Engineer: The target is ribonuclease H: MTDSMTNRWVAYTDGACAPTNPGPAAWGVVVFAPDGAETAADNGFIGPGTNQIAEITAAIEGLSRTPEGAAVELVSDSQYVLKGLSEWRAGWERRGFRNAKGDPVANLELWKRLFAVADARKVSVRWVRGHQGNVNNERADRLAVAALQKARGGA

The starting minibinder is: MSPFSKEQREALARAAGNGLNAVDRIRDAYADLVERKVGPDDRVDEYLEDAFQGLLSLVAYLQQ

Computed backbone of the complex, before any changes:
């Protein structure tokens, strides 16, 4: 069953990075159309990364599976991704995407990709607690983990 | 250039990455409390954000 029937697409995204962080990273996504139909369930291996890289990449991949111009609810258990989209972006833009030391903010190229994909849509964000009653967040997690396991088995 | 060997940089990055995971767990617990109307607390917000950003920058720097 879908999480809700809305006038919005719903993209559940999750990243995985195991057995270490930094370490092998992967992403998983499950996407629903506004009528509640599941339109995508996908994953991919990233290679060397961090949990943060995995989470941003998952959000990019999930939003990319929705039409441009669409209203999309991005559902994630990553406070990093959601705060980047909803809280930190404005400050980053004002400061030219540099931290207090004058270095580019971490993962800047990925953030710019996420912002571009999100800007092509009308994105709202929703945080969910991992492991607690959101079947589709858990599916996205399992997809990310499966991509890691496939890459490790084939490496 | 960094005074650390590649292996030393990788070991430090892994330790910092474990720190990021720990901060994420605290952040999740805190967000759950706020969702249940316990908090928010500006000091907790500030300390968690500072810790997270510091560790994130450290990992990025060590992996250059």
């Amino acid at each position: 069953m879908t999480d809700s029937m809305t006038n919005r697409w719903v993209a559940y995204t999750d990243g995985a990075c195991a057995p270490t962080n930094p370490g092998p990273a992967a992403w998983g996504v499950v996407v629903f159309a506004p009528d509640g139909a599941e339109t995508a369930a996908d994953n991919g291996f990233i290679g060397p990364g961090t949990n943060q890289i995995a989470e941003i990449t998952a959000a990019i991949e999930g939003l990319s599976r929705t039409p441009e111009g669409a209203a999309v609810e991005l559902v994630s258990d990553s406070q990093y991704v959601l705060k980047g989209l909803s809280e930190w972006r404005a400050g980053w833009e004002r400061r030219g995407f540099r931290n207090a030391k004058g270095d580019p903010v971490a993962n800047l190229e990925l953030w710019k990709r996420l912002f571009a994909v999100a800007d092509a849509r009308k994105v709202s964000v929703r945080w969910v607690r991992g492991h607690q009653g959101n079947v589709n967040n858990e599916r996205a997690d399992r997809l990310a983990v499966a991509a890691l396991q496939k890459a490790r088995g084939g490496a | 250039m960094s005074p650390f060997s590649k292996e030393q940089r990788e070991a430090l990055a892994r330790a910092a990455g474990n720190g990021l995971n720990a901060v994420d767990r605290i952040r999740d617990a805190y967000a759950d409390l706020v969702e249940r109307k316990v908090g928010p607390d500006d000091r907790v917000d500030e300390y968690l954000e500072d810790a997270f950003q510091g560790l994130l920058s450290l990992v990025a720097y060590l992996q250059q």

Analyst: Every structure and change in binding here is a computed prediction, unconfirmed by measurement.

Engineer: The first round is A60->G, in the binder's second helix, where alanine grazes target A106. Would the complex be more or less stable?

Analyst: Less stable, by prediction, so the starting design remains the reference, our best so far. The variant has no reliable pose to inspect. Glycine may cost both that small contact and some helix stability.

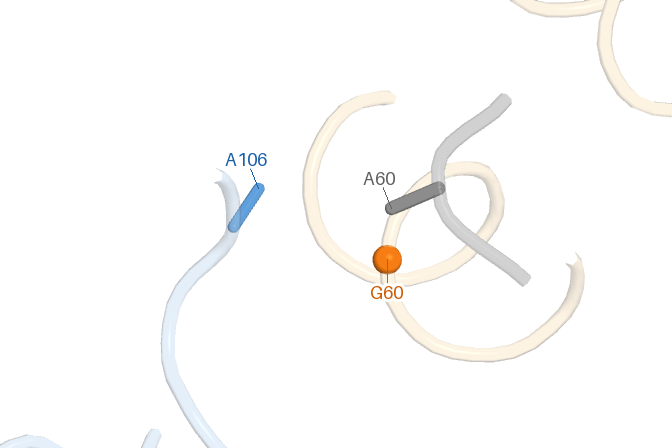
A60->G is shown near target A106, with the old side chain gray, the new one orange and target residues blue. In every panel, a dashed line is a polar contact in that particular model; some don't hold up in repeat predictions, and the text doesn't count them.

Engineer: Binder S57, on the same helix, just brushes target N99. What happens to affinity with S57->H?

Analyst: Predicted affinity rises, and this becomes the reference. Histidine hydrogen-bonds to the backbone of target P104 and rests against A106, probably reaching a loop that serine is too short to engage. Elsewhere, binder D24 gains a hydrogen bond to target Q52, binder D45 forms a salt bridge with target K83, and binder E49 switches its hydrogen bond from target W88 to W92.

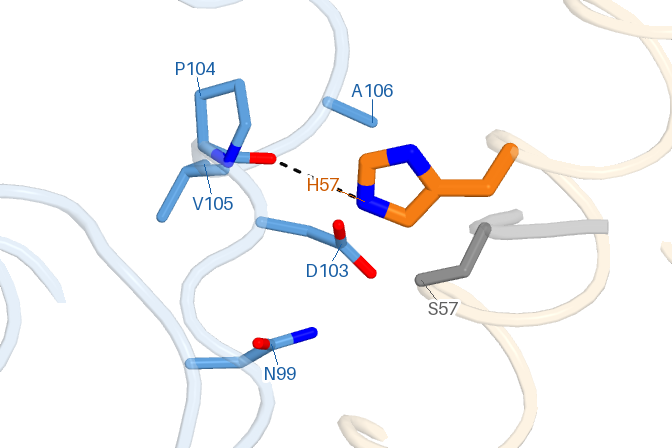
S57->H is shown with target N99, P104 and A106.

Engineer: Binder D32, in the first helix, forms a salt bridge with target R129. Does the D32->N variant retain less affinity than the reference?

Analyst: Yes, it is predicted to retain less. Asparagine still hydrogen-bonds to that arginine but lacks the charge, which likely matters. Binder E49 also stops packing against target W88, while binder Q53 picks up target V105 and A106.

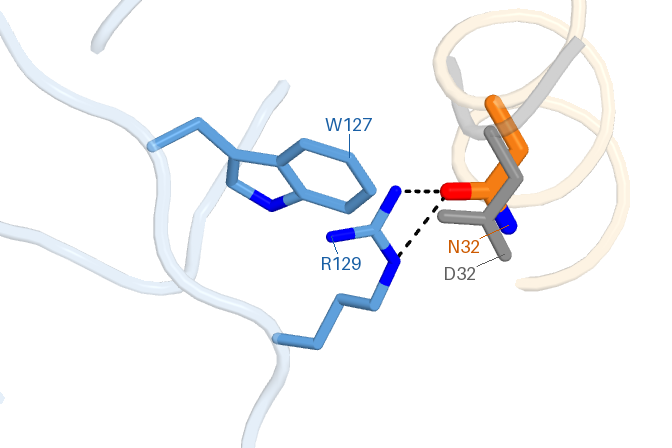
D32->N appears beside target W127 and R129.

Engineer: Binder V59, in the second helix, rests on target P22. Estimate whether V59->M improves, impairs or maintains binding.

Analyst: It is expected to impair binding. Methionine keeps that contact and reaches target T50, but the hydrogen bonds from binder D24 to target Q52 and binder E49 to target W92 disappear. The longer side chain may nudge the binder out of position.

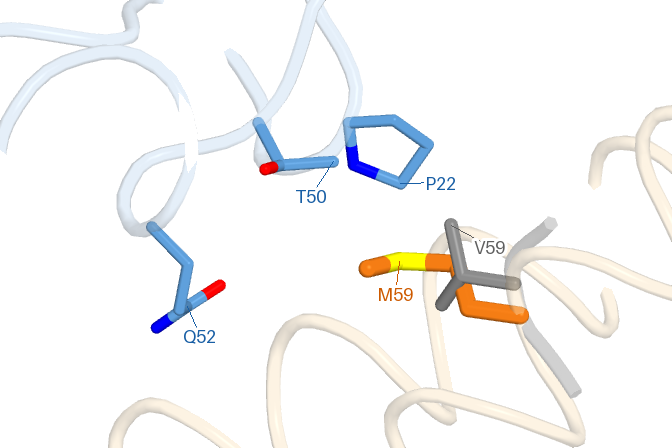
V59->M is drawn with target P22, T50 and Q52.

Engineer: Binder E35, in the first helix, lies against target W127 and pairs with the charge of R129. Would E35->F make the complex more or less stable?

Analyst: Far less stable, as modelled, with no dependable pose. Phenylalanine could in principle pack against tryptophan, but it cannot form the salt bridge. Together with D32->N, this suggests that target R129 favors acidic partners.

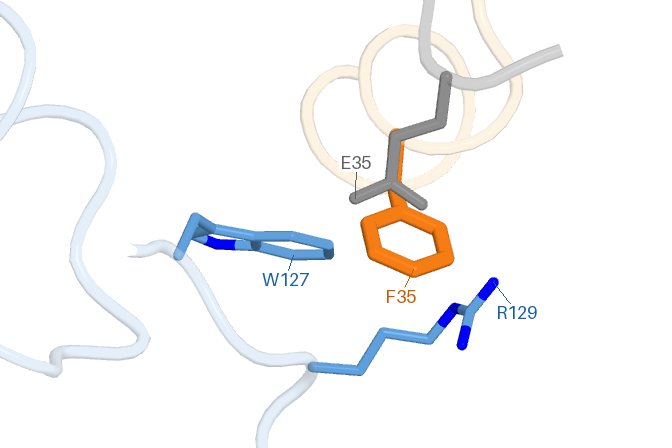
E35->F is shown by target W127 and R129.

Engineer: Binder G17, in the first helix, lightly touches target N21 and P22. What does G17->D do to affinity?

Analyst: Computed affinity falls sharply, and the binder's placement becomes uncertain. Glycine probably lets the helix approach this target loop closely, leaving little room for a side chain.

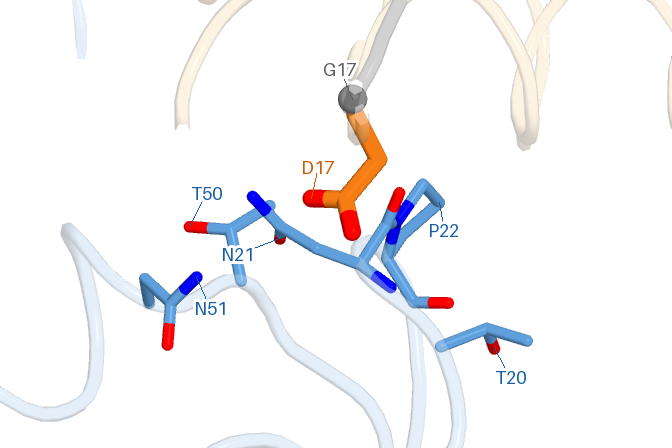
G17->D is laid onto the reference pose near target T20, N21, P22, T50 and N51.

Engineer: G17->Q puts a neutral residue by that same loop. Does this variant retain less affinity than the reference?

Analyst: Yes, far less in the prediction, again without a trustworthy pose. Negative charge alone cannot explain both results, so crowding is the likelier cause.

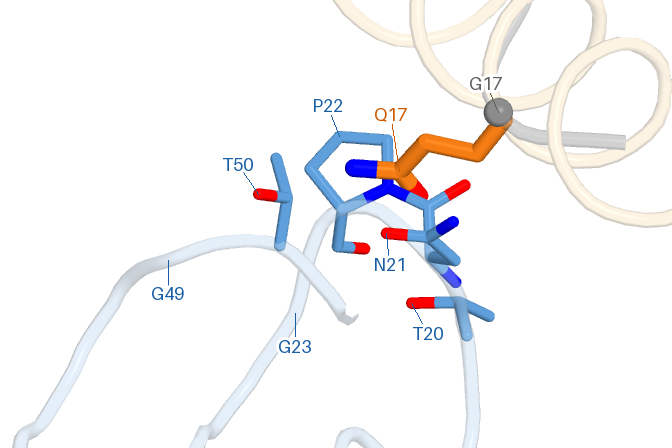
G17->Q is laid onto the reference pose near target N21, P22, G49 and T50.

Engineer: Binder F52, in the second helix, packs against target Q52 and Y80. Is F52->M likely to improve, impair or maintain binding?

Analyst: It improves predicted binding and joins H57 in the reference. Methionine touches the same partners, while binder N21 loses a hydrogen bond to target N51. The contacts do not explain the gain, though a flexible side chain may fit this surface better than a rigid ring.

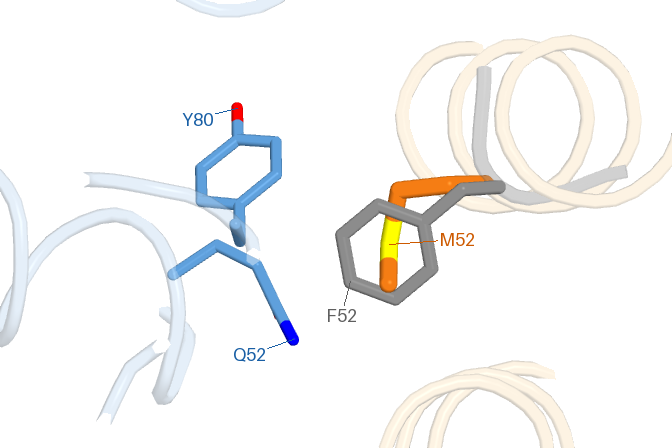
F52->M appears with target Q52 and Y80.

Engineer: Binder D50, also in the second helix, has no lasting contact with the target. With D50->F, would the complex be more or less stable?

Analyst: Much less stable, by prediction, and no clear pose emerges. There is no lost contact to blame. Exchanging a charge for a large hydrophobic ring might disturb the binder itself or how it docks.

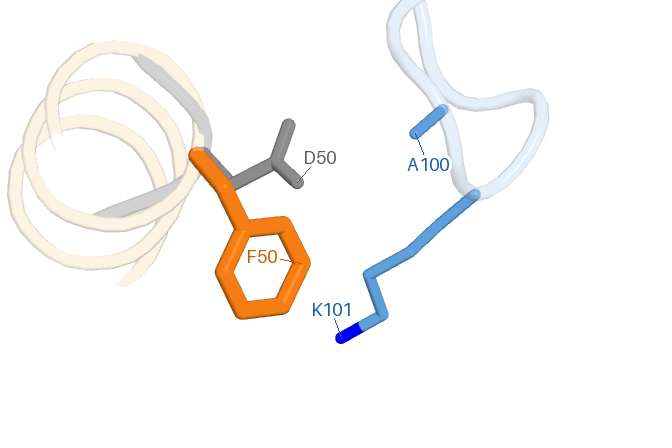
D50->F is overlaid on the reference pose beside target A100 and K101.

Engineer: Binder D24, in the first helix, hydrogen-bonds to target Q52. What happens to affinity with D24->Q?

Analyst: Modelled affinity falls. Glutamine loses that bond and only skims target N51 and Q52, although the backbone of binder G17 gains a hydrogen bond to target N21. The extra length probably misplaces the polar group.

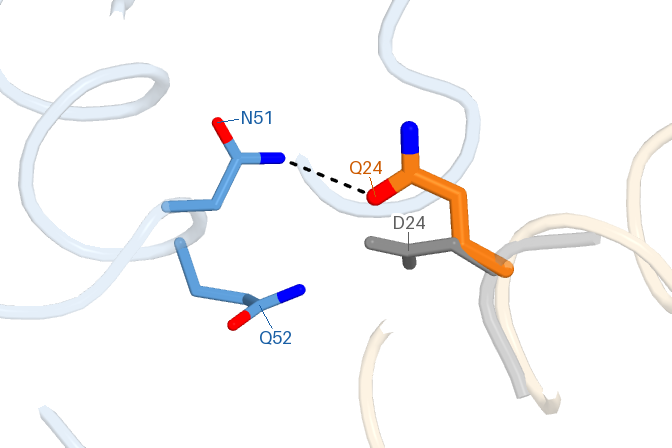
D24->Q is drawn beside target N51 and Q52.

Engineer: Binder R27, in the first helix, lies against target Q79, K83 and W88. Does R27->F leave less affinity than the reference has?

Analyst: No, the variant is predicted to hold more, and F27 is carried forward. The ring meets the same residues. A plausible reason is that it preserves packing while removing a positive charge beside target K83.

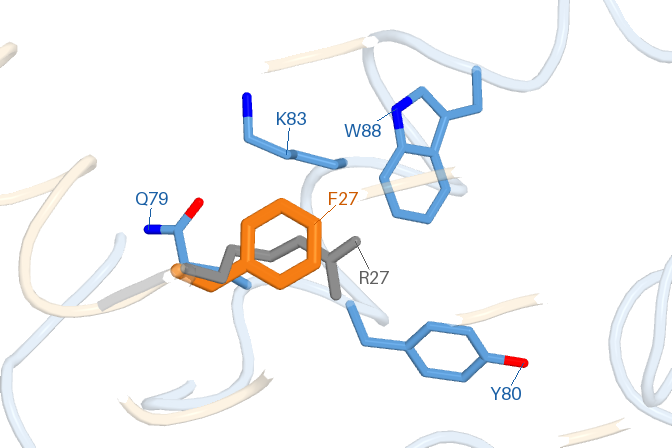
R27->F is shown among target Q79, Y80, K83 and W88.

Engineer: With that phenylalanine now against target Q79, K83 and W88, estimate whether F27->D improves, impairs or maintains binding.

Analyst: It roughly maintains computed binding, so F27 stays. Aspartate touches target Q79 and forms a salt bridge with K83, which loses its bridge to binder D45. Charge pairing may make up for reduced packing, and both residues avoid arginine's positive charge.

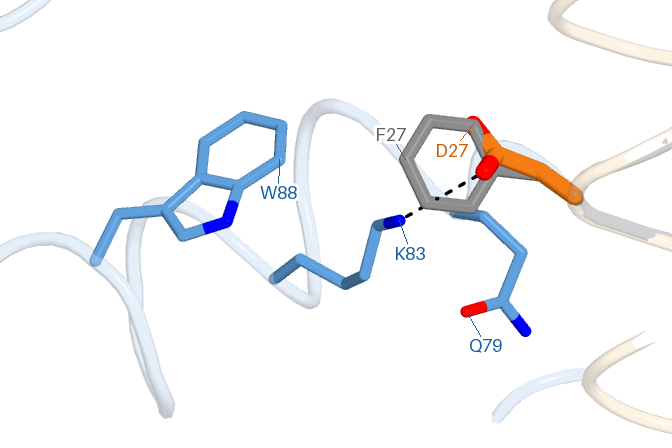
F27->D appears with target Q79, K83 and W88.

Engineer: If F27->W put a larger ring on that same patch, would the complex be more or less stable?

Analyst: Less stable, as predicted. Tryptophan still touches target Q79, K83 and W88, so the contacts offer no explanation. Its bulk may simply fit less comfortably.

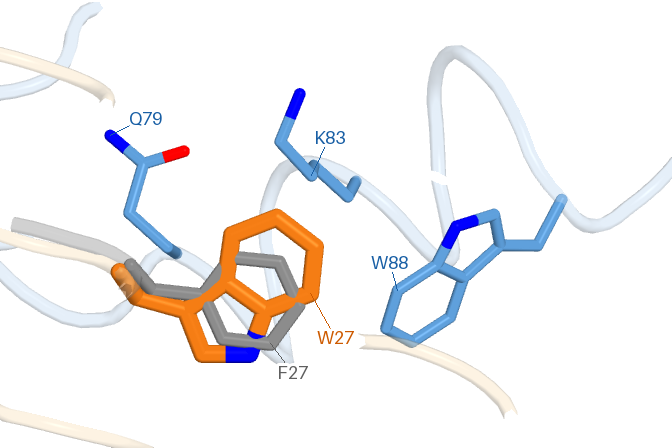
F27->W is drawn with target Q79, K83 and W88.

Engineer: Back at binder D24, with its hydrogen bond to target Q52, how does affinity respond to D24->S?

Analyst: Predicted affinity holds steady, and the reference keeps D24. Serine preserves the bond, and binder D32 adds packing against target R129. Set beside glutamine, this suggests that a short hydrogen-bonding side chain matters more here than charge.

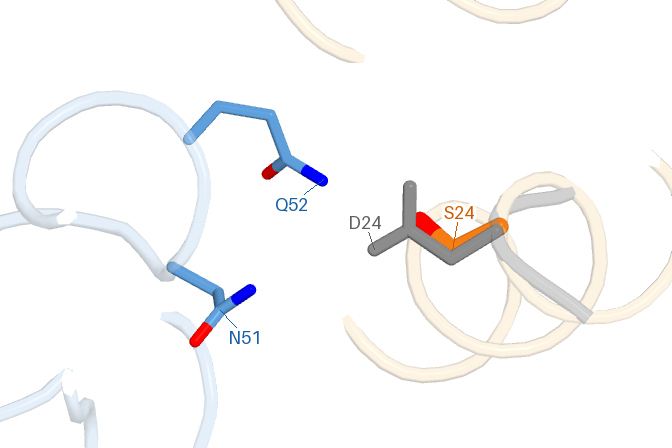
D24->S is shown near target N51 and Q52.

Engineer: Binder L20, in the first helix, leans on target Q52. Does the L20->T variant retain less affinity?

Analyst: No, it is expected to retain about the same, and L20 stays. Threonine hydrogen-bonds to target N21 instead, apparently an even trade for leucine's packing.

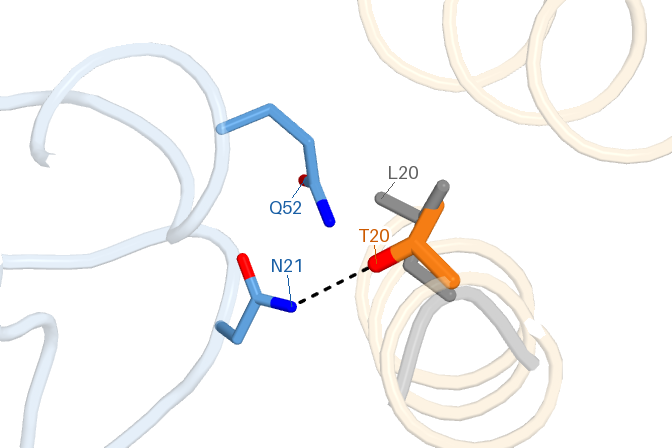
L20->T appears beside target N21 and Q52.

Engineer: Binder E49, in the second helix, rests against target W88 and hydrogen-bonds to W92. Should E49->P improve, impair or maintain binding?

Analyst: Modelled binding is about maintained, leaving the reference unchanged. Proline still touches target W88, but the hydrogen bond goes, as does the bridge from binder D45 to target K83. Those bonds may contribute little. Proline usually strains a helix, and the contacts do not show why it is tolerated.

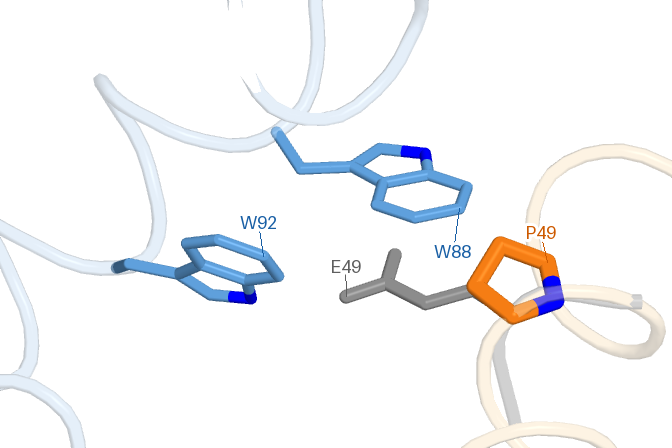
E49->P is drawn with target W88 and W92.

Engineer: G17->V replaces the binder glycine that grazes target N21 and P22. Would the complex be more or less stable?

Analyst: Far less stable, by prediction. Valine packs against both, but binder N21 loses its hydrogen bond to target N21, binder M52 leaves target Q52, and binder V59 leaves target P22. Added bulk seems to wedge the surfaces apart, which fits the aspartate and glutamine results too.

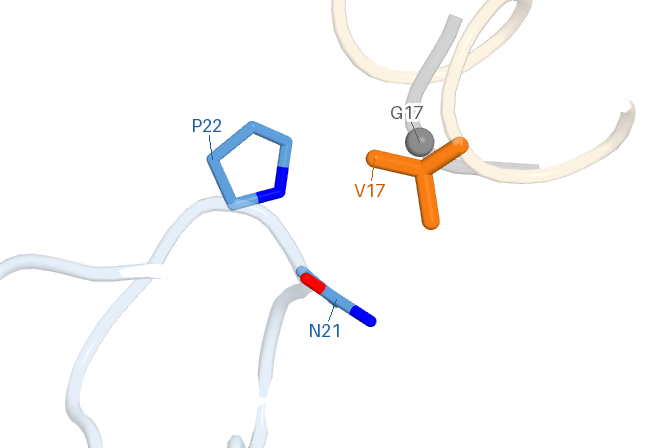
G17->V is shown by target N21 and P22.

Engineer: What happens to affinity when L20->Y replaces the binder leucine resting on target Q52?

Analyst: Computed affinity falls. Tyrosine hydrogen-bonds to target N21 and packs against it, T50 and Q52, yet binder A13 loses contact with target P22. Since the smaller threonine is tolerated, the ring may be displacing the helix.

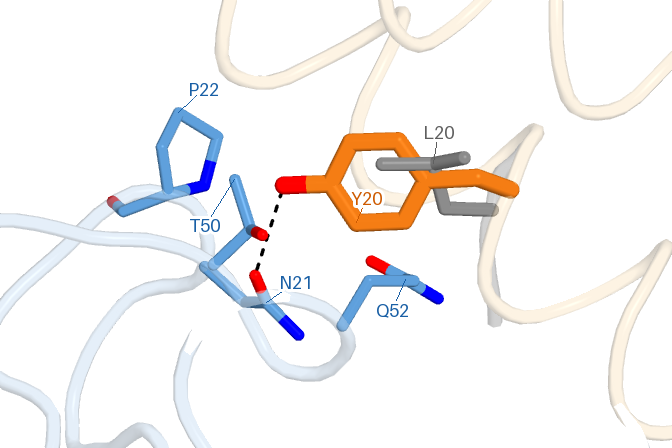
L20->Y appears among target N21, P22, T50 and Q52.

Engineer: Binder N21, in the first helix, hydrogen-bonds to the target's own N21. Does the N21->W variant retain less affinity than the reference?

Analyst: No, predicted affinity is about the same, so the substitution is not kept. Tryptophan lies against target N21 and N51. Binder Q53 gains packing and a hydrogen bond with target N99, and binder D32 packs against target R129. These additions may offset the lost bond.

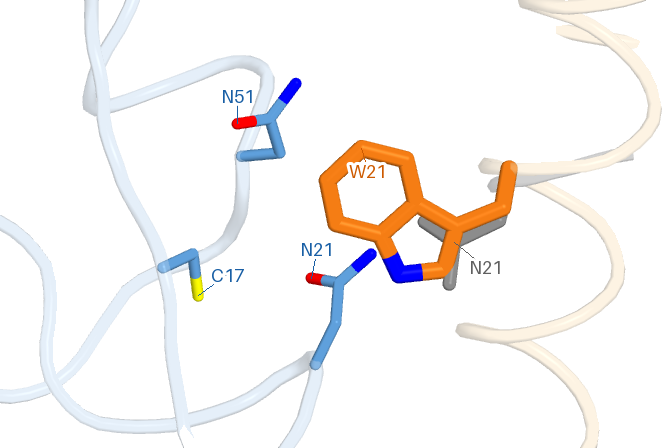
N21->W is drawn with target C17, N21 and N51.

Engineer: Which design is best overall?

Analyst: The one carrying R27->F/F52->M/S57->H, which has a confidently modelled interface and is predicted to bind far better than the start: MSPFSKEQREALARAAGNGLNAVDRIFDAYADLVERKVGPDDRVDEYLEDAMQGLLHLVAYLQQ

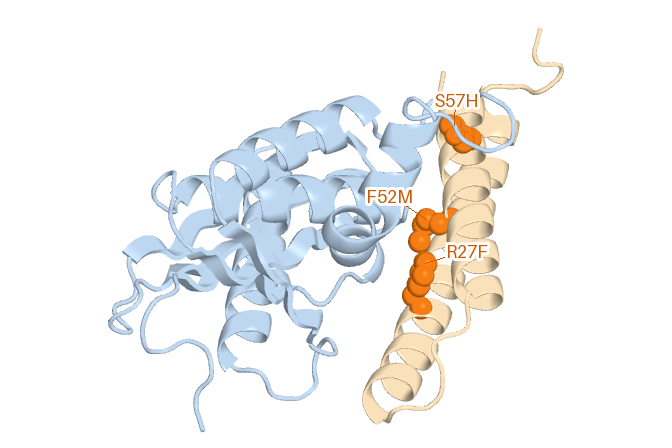
The whole final complex shows the target in pale blue and the binder in pale orange, with the side chains from R27->F/F52->M/S57->H as orange spheres.

Engineer: What does this target want from a binder?

Analyst: The predictions favor contact from both binder helices. On the second, they favor flexible M52 against target Q52 and Y80, alongside binder L56, and H57 reaching the target loop at N99, P104 and A106. On the first, they favor glycine at 17, a short hydrogen-bonding residue at 24, phenylalanine or aspartate at 27 beside target K83, and acids at 32 and 35 near target W127 and R129. Binder positions 20, 21 and 49 allow some change.

They disfavor added bulk at binder position 17 most consistently, and also larger residues such as tyrosine at 20, glutamine at 24, tryptophan at 27 and methionine at 59, even when these touch more of the target. They also argue against arginine at 27, against removing the charge at 32 or 35, and against glycine at 60 or phenylalanine at 50, positions that matter despite little or no target contact.